The starting design is a nanobody modeled against the class I fumarate hydratase / L(+)-tartrate dehydratase beta subunit.

Target sequence: MQKRITTPLTNECIEDLKAGDSVLLTGYIYTARDAAHKRLVELIEKGEELPFDINGQIIYYVGPTPAKEGMPIGSAGPTTSYRMDPYTPTLLEKGLKGMIGKGKRSLEVVESMKKNRAVYFAAIGGAAALTAKCVKESELVAYEDLGAEAIRKLYVEDLPLIVVIDAEGNNYYEIGQQEYKNSIK

Starting nanobody: QVQLQESGGGLVQAGGSLRLSCAASGSISRIIVYGWYRQAPGKEREQVAGIFRNGFTFYADSVKGRFTISRDNDTVYLQMNSLKPEDTAVYYCAALDLKSLEPNGEYGYWGQGTQVTVSS

In silico complex, binder last:
């Protein structure tokens, strides 16, 4: 199914997203990779405030390159999502509702997504350059010392995504393979 | 396993139209997204349009309202209207299958390309 969504993700929106759905995202998202995730979790473990309101937000697992003149950011490509798995349940407990990345998620992350009602997306459009062209604004939020892996708030328009794991824990990699098997005589 | 072959490129005057075709063959039942990309000399390759398996489409800002991607069984089309000199490029058909989605979401299959030249 085709859907247009925005952030923050509402409970109604999340419950309507099913594995395999095609999505165009317009709105604010945040970037963070494993080093930034570790710092966020450390703050949570100490009971300290996060550098942004995480409720209903989407984290995109990218470290964009420096912007070319006339562009909000340079090329941005995702890193392998499993690197964020150790930190992800803690962030979902704090209200994170969406994640954009590549690769599979651990069983622990999927169970946390079901409990906390969260969604995992894959970004479509093979090169970081297309993703960067969907990005209209970029703002440094935290951890400037991490350089390209600093937390940035991005405004995106019509970012093409596929729902890989929905809030029920259904996994499109598995569902899609089964659909293919069922289509073979 | 998936083969893509573009056709329909050529020379056209500004303001004109062209229709590109991409014939797909092989294990095409697994394709979840088709895309059209272009690359001008000295420029990075950029996606201009995409079509999901279920028919939903998306476009780059630079071509919205002028280009239309469509699909009929094993053929993907790009209708290009109101062409401009800056649309001059080699146009590539690309396909993303389910097997490629898991590692990175990048298109796994590419055609050889077809030249589009828009003269002033």
């Amino acid at each position: 199914m085709q859907k247009r969504i925005t952030t923050p993700l509402t409970n109604e929106c999340i419950e309507d997203l099913k594995a395999g759905d095609s999505v165009l995202l317009t709105g604010y998202i945040y970037t963070a990779r494993d080093a930034a995730h570790k710092r966020l979790v450390e703050l949570i473990e100490k009971g300290e405030e996060l550098p942004f309101d995480i409720n209903g937000q989407i984290i995109y697992y990218v470290g964009p390159t420096p912007a070319k003149e006339g562009m909000p950011i340079g090329s941005a490509g995702p890193t392998t999502s499993y690197r964020m798995d150790p930190y992800t349940p803690t962030l979902l407990e704090k209200g994170l509702k969406g994640m954009i990345g590549k690769g599979k998620r651990s069983l622990e992350v999927v169970e946390s997504m079901k409990k906390n009602r969260a969604v995992y997306f894959a970004a479509i459009g093979g090169a970081a350059a297309l993703t960067a062209k969907c990005v209209k604004e970029s703002e440094l939020v935290a951890y400037e010392d991490l350089g390209a892996e600093a937390i940035r708030k991005l405004y995106v328009e019509d970012l093409p995504l596929i729902v890989v794991i929905d809030a029920e824990g259904n996994n499109y990699y598995e569902i899609g393979q089964q659909e293919y098997k069922n289509s073979i005589k | 396993q998936v083969q893509l072959q573009e056709s329909g490129g050529g020379l056209v005057q500004a303001g004109g139209s062209l229709r590109l075709s991409c014939a797909a063959s092989g294990s095409i039942s697994r394709i979840i997204v088709y895309g059209w990309y272009r690359q001008a000399p000295g420029k990075e390759r950029e996606q201009v349009a995409g079509i999901f398996r279920n028919g939903f489409t998306f476009y780059a800002d630079s071509v919205k309202g002028r280009f239309t991607i469509s699909r009929d069984n094993d053929t993907v089309y790009l209708q290009m209207n109101s062409l401009k000199p800056e649309d001059t490029a080699v146009y590539y058909c690309a396909a993303l299958d389910l097997k490629s989605l898991e590692p990175n979401g990048e298109y796994g299959y590419w055609g050889q390309g077809t030249q589009v030249t828009v003269s002033s």

All structures here are computed, so every effect on binding is a prediction rather than a measurement. Residues are numbered sequentially along each chain, not by an antibody scheme.

The binder's CDR2 lays Phe52, Phe56 and Phe58 across a target surface made mostly of strands. In CDR3, Leu98 and Leu101 rest against the target helix bearing Tyr172 and Tyr173. Framework residues add salt bridges.

## Trial 1: Asn54Ile

Problem: Binder Asn54, in CDR2, grazes target Met1, Gln2 and Ser22. What does isoleucine do here?

Solution: Predicted binding is far weaker, and no reliable pose emerges. A branched, nonpolar side chain probably suits this polar edge poorly. The swap is dropped.

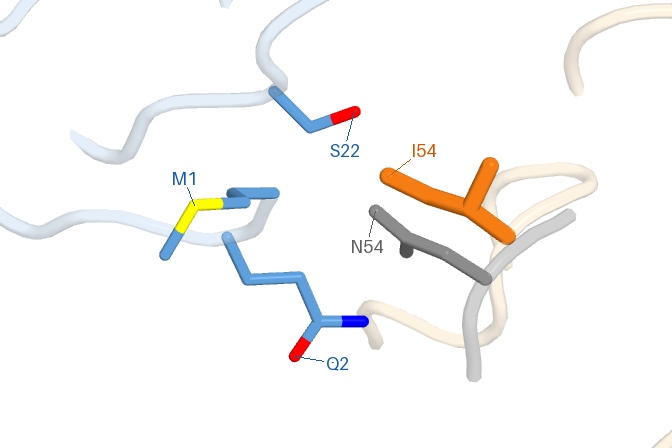
Asn54Ile, with the old side chain in gray, the new one in orange, and target Met1, Gln2 and Ser22 in blue. In every panel, a dashed line is a polar contact in that particular model; the discussion ignores those that don't recur across predictions.

## Trial 2: Val33Phe

Problem: Binder Val33, in CDR1, rests against target Ile124. How does the larger phenylalanine fare?

Solution: Predicted affinity is much lower than for the starting design, and the binder cannot be placed with confidence. There may be too little room for a ring.

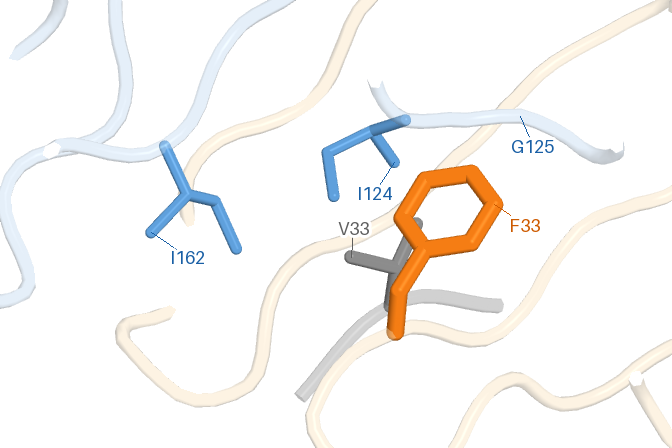
Val33Phe beside target Ile124, Gly125 and Ile162.

## Trial 3: Phe56Trp and Leu101Ala

Problem: Binder Phe56 covers target Gln2, Ser22 and Leu24, while binder Leu101 meets target Ala122, Tyr172 and Tyr173. What if the first grows to tryptophan and the second shrinks to alanine?

Solution: The pair makes predicted binding far weaker and leaves the pose uncertain. Crowding at the strands or lost packing at the helix could each be responsible. Neither swap is kept.

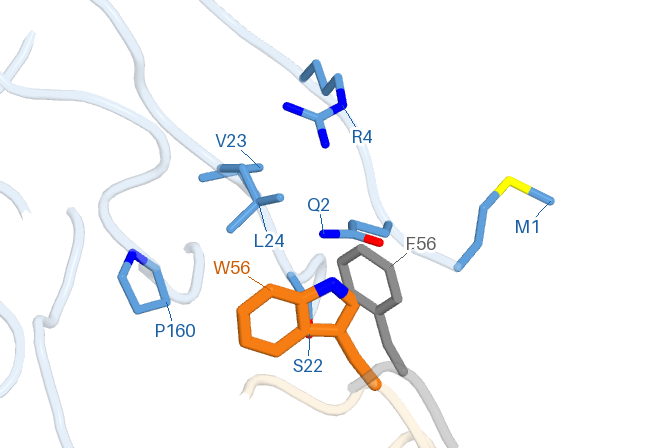
Phe56Trp among target Gln2, Arg4, Ser22 and Leu24.

## Trial 4: Phe52Tyr and Leu101Phe

Problem: Binder Phe52 sits against target Ser22, Ile124 and Ile162, and binder Leu101 against target Ala122, Tyr172 and Tyr173. What follows from tyrosine at 52 and phenylalanine at 101?

Solution: Predicted affinity is far lower, with no dependable pose. Either the added hydroxyl or the new ring may fit badly, but this trial cannot separate them. The starting design stays.

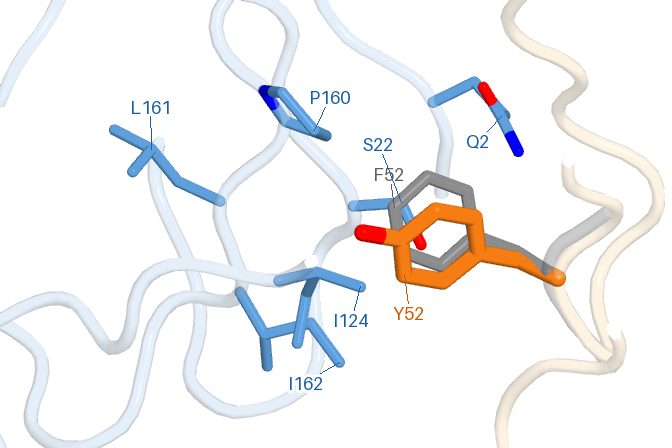
Phe52Tyr laid onto the earlier design's pose, with target Ser22, Ile124 and Ile162.

## Trial 5: Phe52Ile and Leu96Ser

Problem: Binder Phe52 contacts target Ser22, Ile124 and Ile162, whereas Leu96 in CDR3 has no consistent partner. How do isoleucine at 52 and serine at 96 compare?

Solution: Predicted binding is weaker, so both are dropped. Binder Ile52 reaches only target Ile124, and binder Ser96 still lacks a partner. The pose shifts, breaking the salt bridge from binder Asp61 to target Lys136. Losing the broad ring is a plausible cause, though the serine may contribute.

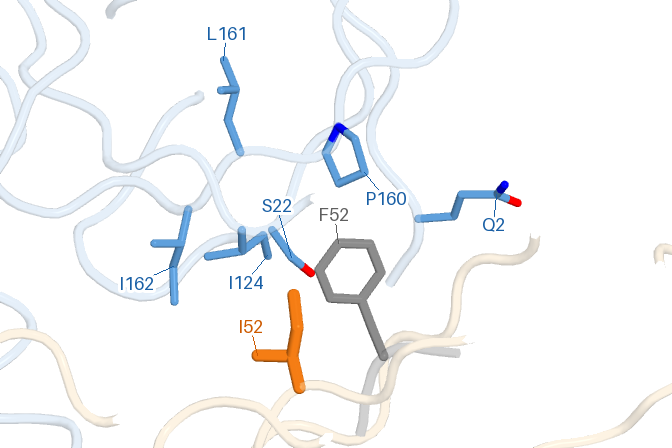
Phe52Ile with target Ser22, Ile124 and Ile162.

## Trial 6: Asn104Ser

Problem: Binder Asn104, in CDR3, only brushes target Lys102 and Ala123. What does the shorter serine change?

Solution: Predicted affinity is about the same, and the starting design remains the best design so far. The serine settles against target Lys102, while contacts with target Lys68, Gly126 and Leu130 disappear elsewhere. Gains and losses may cancel.

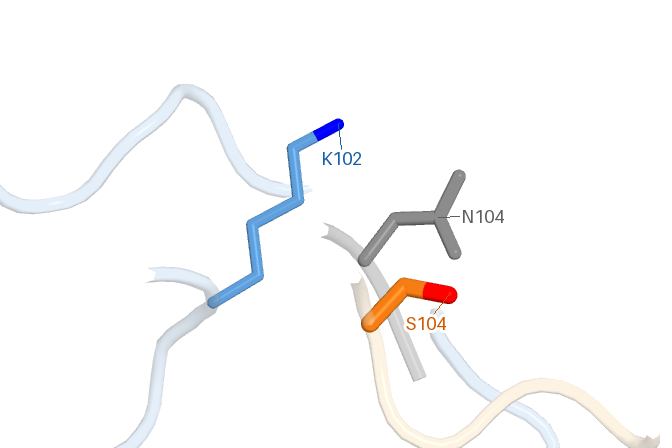
Asn104Ser next to target Lys102.

## Trial 7: Phe52Tyr

Problem: Binder Phe52 lies against target Ser22, Ile124 and Ile162. What happens when tyrosine is the only swap?

Solution: The hydroxyl alone makes predicted binding far weaker, and no trustworthy pose results. Burying a polar group among the target's isoleucines is probably costly, or space may be too tight. Phenylalanine stays.

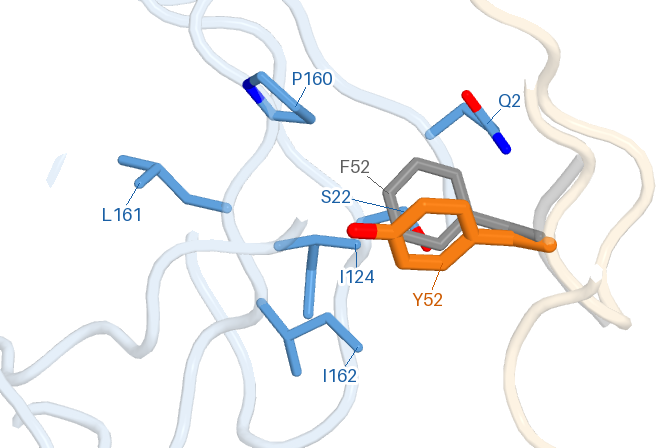
Phe52Tyr overlaid on the earlier design's pose, near target Ser22, Ile124 and Ile162.

## Trial 8: Arg30Tyr

Problem: Binder Arg30, in CDR1, leans on target Tyr180 in a helix. How does tyrosine fare there?

Solution: Predicted binding is essentially unchanged, and the swap is not kept. The tyrosine packs along target Glu179, Tyr180 and Ser183, hydrogen bonding to Ser183 and the Glu179 backbone. However, binder Phe52 and Leu101 lose some packing, which may offset the gains at the rim.

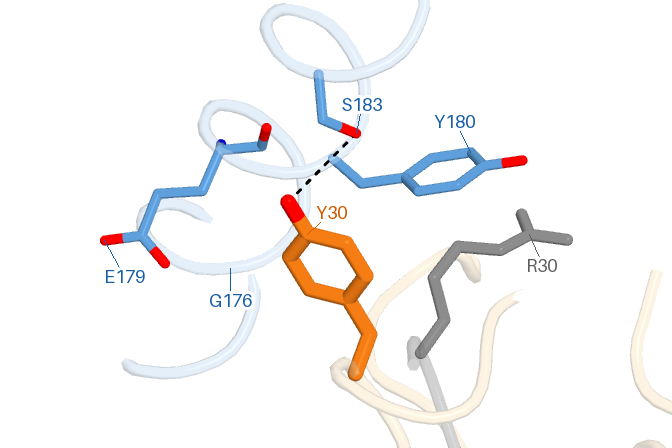
Arg30Tyr with target Gly176, Glu179, Tyr180 and Ser183.

## Trial 9: Glu106Ser

Problem: Binder Glu106, in CDR3, touches Gly126 in a target loop. What is the effect of a small, uncharged serine?

Solution: Predicted affinity is much lower and the pose unresolved, so glutamate stays. Its modest contact does not explain so large a loss; its charge or its influence on CDR3 shape may matter.

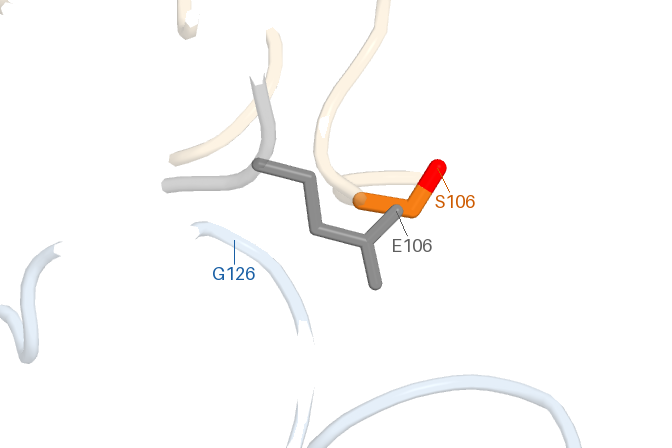
Glu106Ser beside target Gly126.

## Trial 10: Val33Ile and Phe52Ala

Problem: Binder Val33 and Phe52 both meet target Ile124, and the ring also reaches target Ser22 and Ile162. What comes of isoleucine at 33 with alanine at 52?

Solution: Compared with the starting design, predicted binding is far weaker, without a credible pose. Alanine probably leaves a gap that isoleucine cannot fill, although extra bulk at 33 could also hurt.

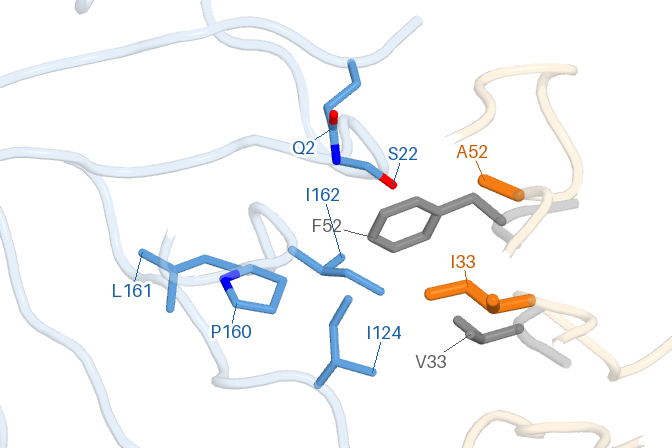
Phe52Ala and Val33Ile with target Ser22, Ile124 and Ile162.

## Trial 11: Val33Ala and Asn104Thr

Problem: Binder Val33 contacts target Ile124, and binder Asn104 skims target Lys102 and Ala123. What do alanine at 33 and threonine at 104 do together?

Solution: Predicted affinity is higher, making this the best design so far. Both new side chains touch the target only lightly, but binder Leu96 now packs against target Ile124, and binder Phe52 reaches target Pro160. The smaller alanine may let its neighbors settle closer, though neither swap can be credited alone.

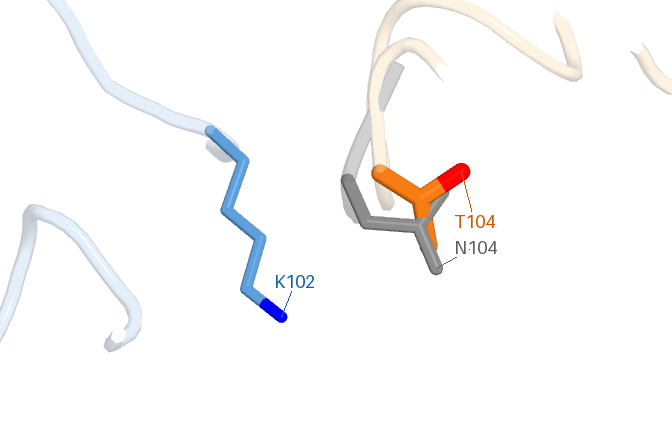
Asn104Thr near target Lys102.

## Trial 12: Phe56Glu and Glu102Tyr

Problem: Binder Phe56 now covers target Gln2, Arg4 and Leu24. Binder Glu102 pairs backbones with target Gly103, forms a salt bridge with target Lys104 and touches target Tyr173. What if 56 becomes glutamate and 102 tyrosine?

Solution: Predicted binding is far weaker, with no reliable placement, and both swaps are dropped. Losing the ring's packing, the salt bridge or both could account for it.

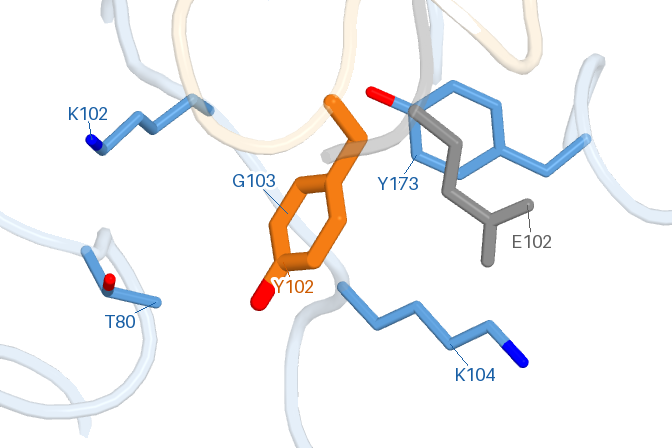
Glu102Tyr laid onto the earlier design's pose, with target Gly103, Lys104 and Tyr173.

## Trial 13: Asn54Asp

Problem: In the best design so far, binder Asn54 rests on target Gln2. How does aspartate, similar in shape but charged, compare?

Solution: Predicted binding is stronger, and the swap is carried forward. The aspartate hydrogen bonds to target Ser22 and makes a backbone hydrogen bond with target Gln2, while binder Phe56 gains packing against target Lys3 and Ser22. A compact hydrogen bond acceptor seems to suit this edge, consistent with the loss seen for isoleucine.

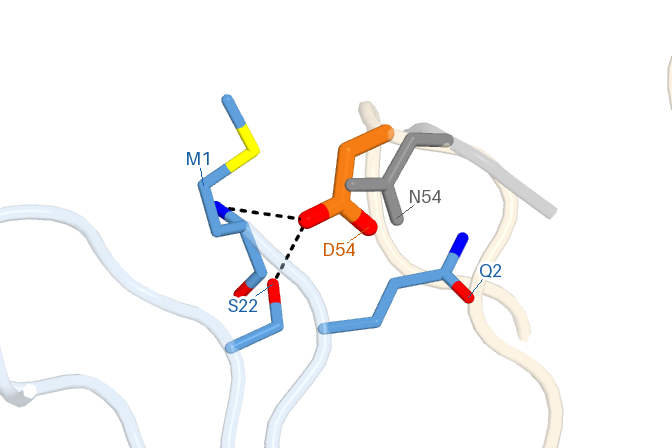
Asn54Asp with target Met1, Gln2 and Ser22.

## Trial 14: Phe52Val

Problem: Binder Phe52 now spans target Ser22, Ile124, Pro160 and Ile162. What does the smaller, still hydrophobic valine do?

Solution: Predicted affinity is far lower, so phenylalanine stays. Valine scarcely reaches target Ser22 and Ile124, and binder Asp54 loses its hydrogen bonds, though new contacts form elsewhere. The ring probably both fills this site and positions the neighboring CDR2 residues.

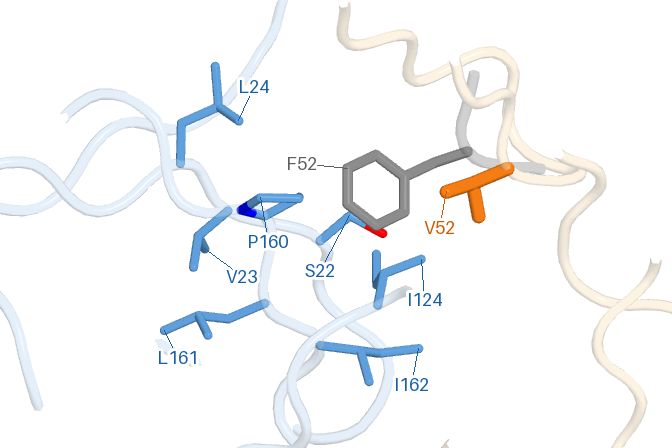
Phe52Val among target Ser22, Ile124, Pro160 and Ile162.

## Trial 15: Arg30Asn and Phe56Trp

Problem: Binder Arg30 touches target Tyr180, and binder Phe56 covers target Gln2, Lys3, Ser22, Val23 and Leu24. How do asparagine at 30 and tryptophan at 56 fare?

Solution: Together they give much weaker predicted binding and an uncertain pose, and neither is kept. Both trials containing Phe56Trp lose heavily, suggesting that it is too bulky, but it is never tested alone.

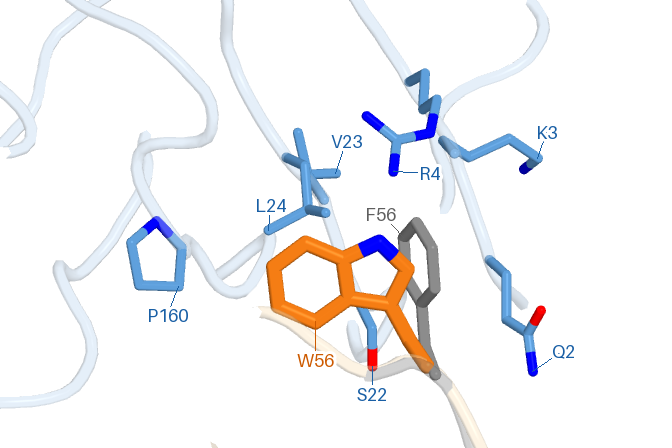
Phe56Trp overlaid on the earlier design's pose, with target Gln2, Lys3, Ser22 and Leu24.

## Trial 16: Pro103Glu

Problem: Binder Pro103, in CDR3, makes glancing contact with target Lys102. What happens with a flexible, acidic glutamate?

Solution: Predicted affinity is higher, and the swap joins the best design so far. Contact with target Lys102 stays faint, while binder Gln47 regains packing against target Leu130. These contacts explain little. Attraction to nearby target lysines or a freer backbone may help.

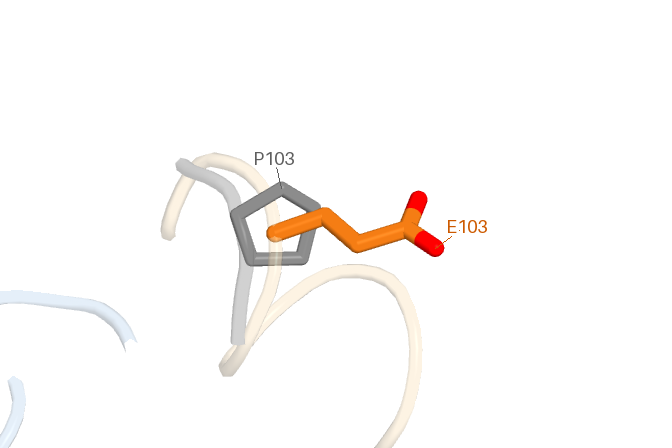
Pro103Glu, with no target residue close enough to be drawn.

## Trial 17: Leu96Thr

Problem: Binder Leu96 now lies against target Ile124. What does the shorter, more polar threonine do?

Solution: Predicted binding is weaker, and leucine stays. Threonine hardly reaches target Ile124, and binder Leu101 takes up that contact while leaving target Ile162 and Tyr173. Leucine's nonpolar reach seems useful here.

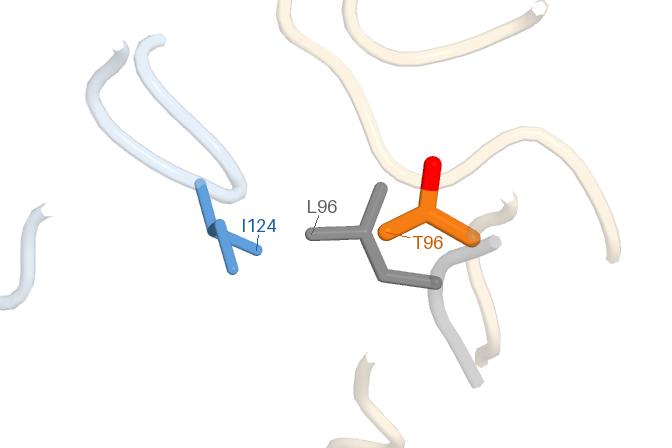
Leu96Thr beside target Ile124.

## Trial 18: Phe52Tyr

Problem: In the best design so far, binder Phe52 contacts target Ser22, Ile124, Pro160, Leu161 and Ile162. How does tyrosine fare in this setting?

Solution: Predicted affinity is again far lower, and the swap is dropped. Tyrosine keeps only target Ser22 and Ile124, and binder Asp54 loses its backbone hydrogen bond with target Gln2. The hydroxyl probably keeps the ring from seating fully.

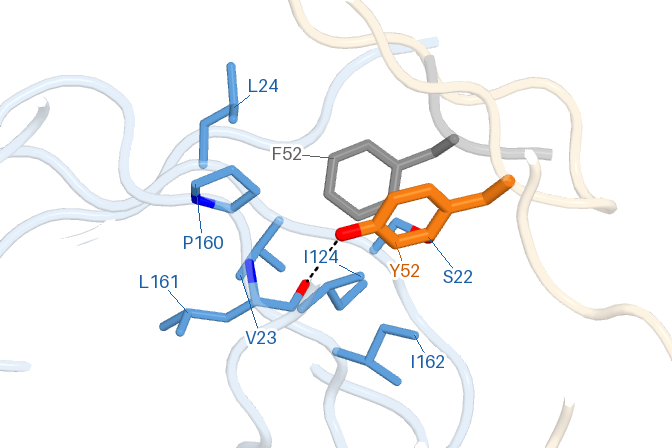
Phe52Tyr with target Ser22, Ile124, Pro160, Leu161 and Ile162.

## The resulting design

The best design overall carries Val33Ala, Asn54Asp, Pro103Glu and Asn104Thr. Its predicted binding is far stronger than that of the starting design, and its interface is modeled with confidence.

Final nanobody: QVQLQESGGGLVQAGGSLRLSCAASGSISRIIAYGWYRQAPGKEREQVAGIFRDGFTFYADSVKGRFTISRDNDTVYLQMNSLKPEDTAVYYCAALDLKSLEETGEYGYWGQGTQVTVSS

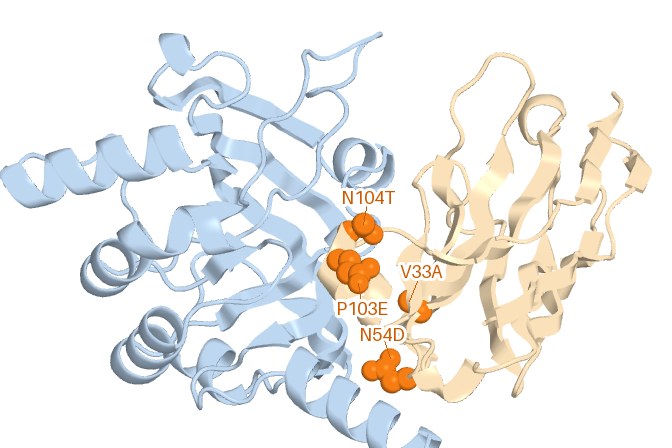
The whole final complex, with the target pale blue, the binder pale orange, and side chains that differ from the start as orange spheres.

## What this target wants

Above all, the predictions favor phenylalanine at binder position 52, against the target's hydrophobic Ile124, Pro160 and Ile162. Beside it, they favor aspartate at 54 to hydrogen bond with target Ser22, while binder Phe56 and Phe58 cover the strands around target Leu24.

In CDR3, the favored design has leucine at 96 against target Ile124, and leucines at 98 and 101 against the target helix. It has glutamates at 102, 103 and 106, although only the first forms a salt bridge, with target Lys104. Binder Ala33 and Thr104 are supported only as a pair. Framework Glu46, Asp61 and Lys64 complement target Lys133, Lys136 and Asp158, but are never varied.

The predictions argue against these binder changes: tyrosine or a smaller side chain at 52, phenylalanine at 33, isoleucine at 54, threonine at 96 and serine at 106. Replacing binder Phe56, Leu101 or Glu102 also looks risky, though that evidence comes only from paired swaps.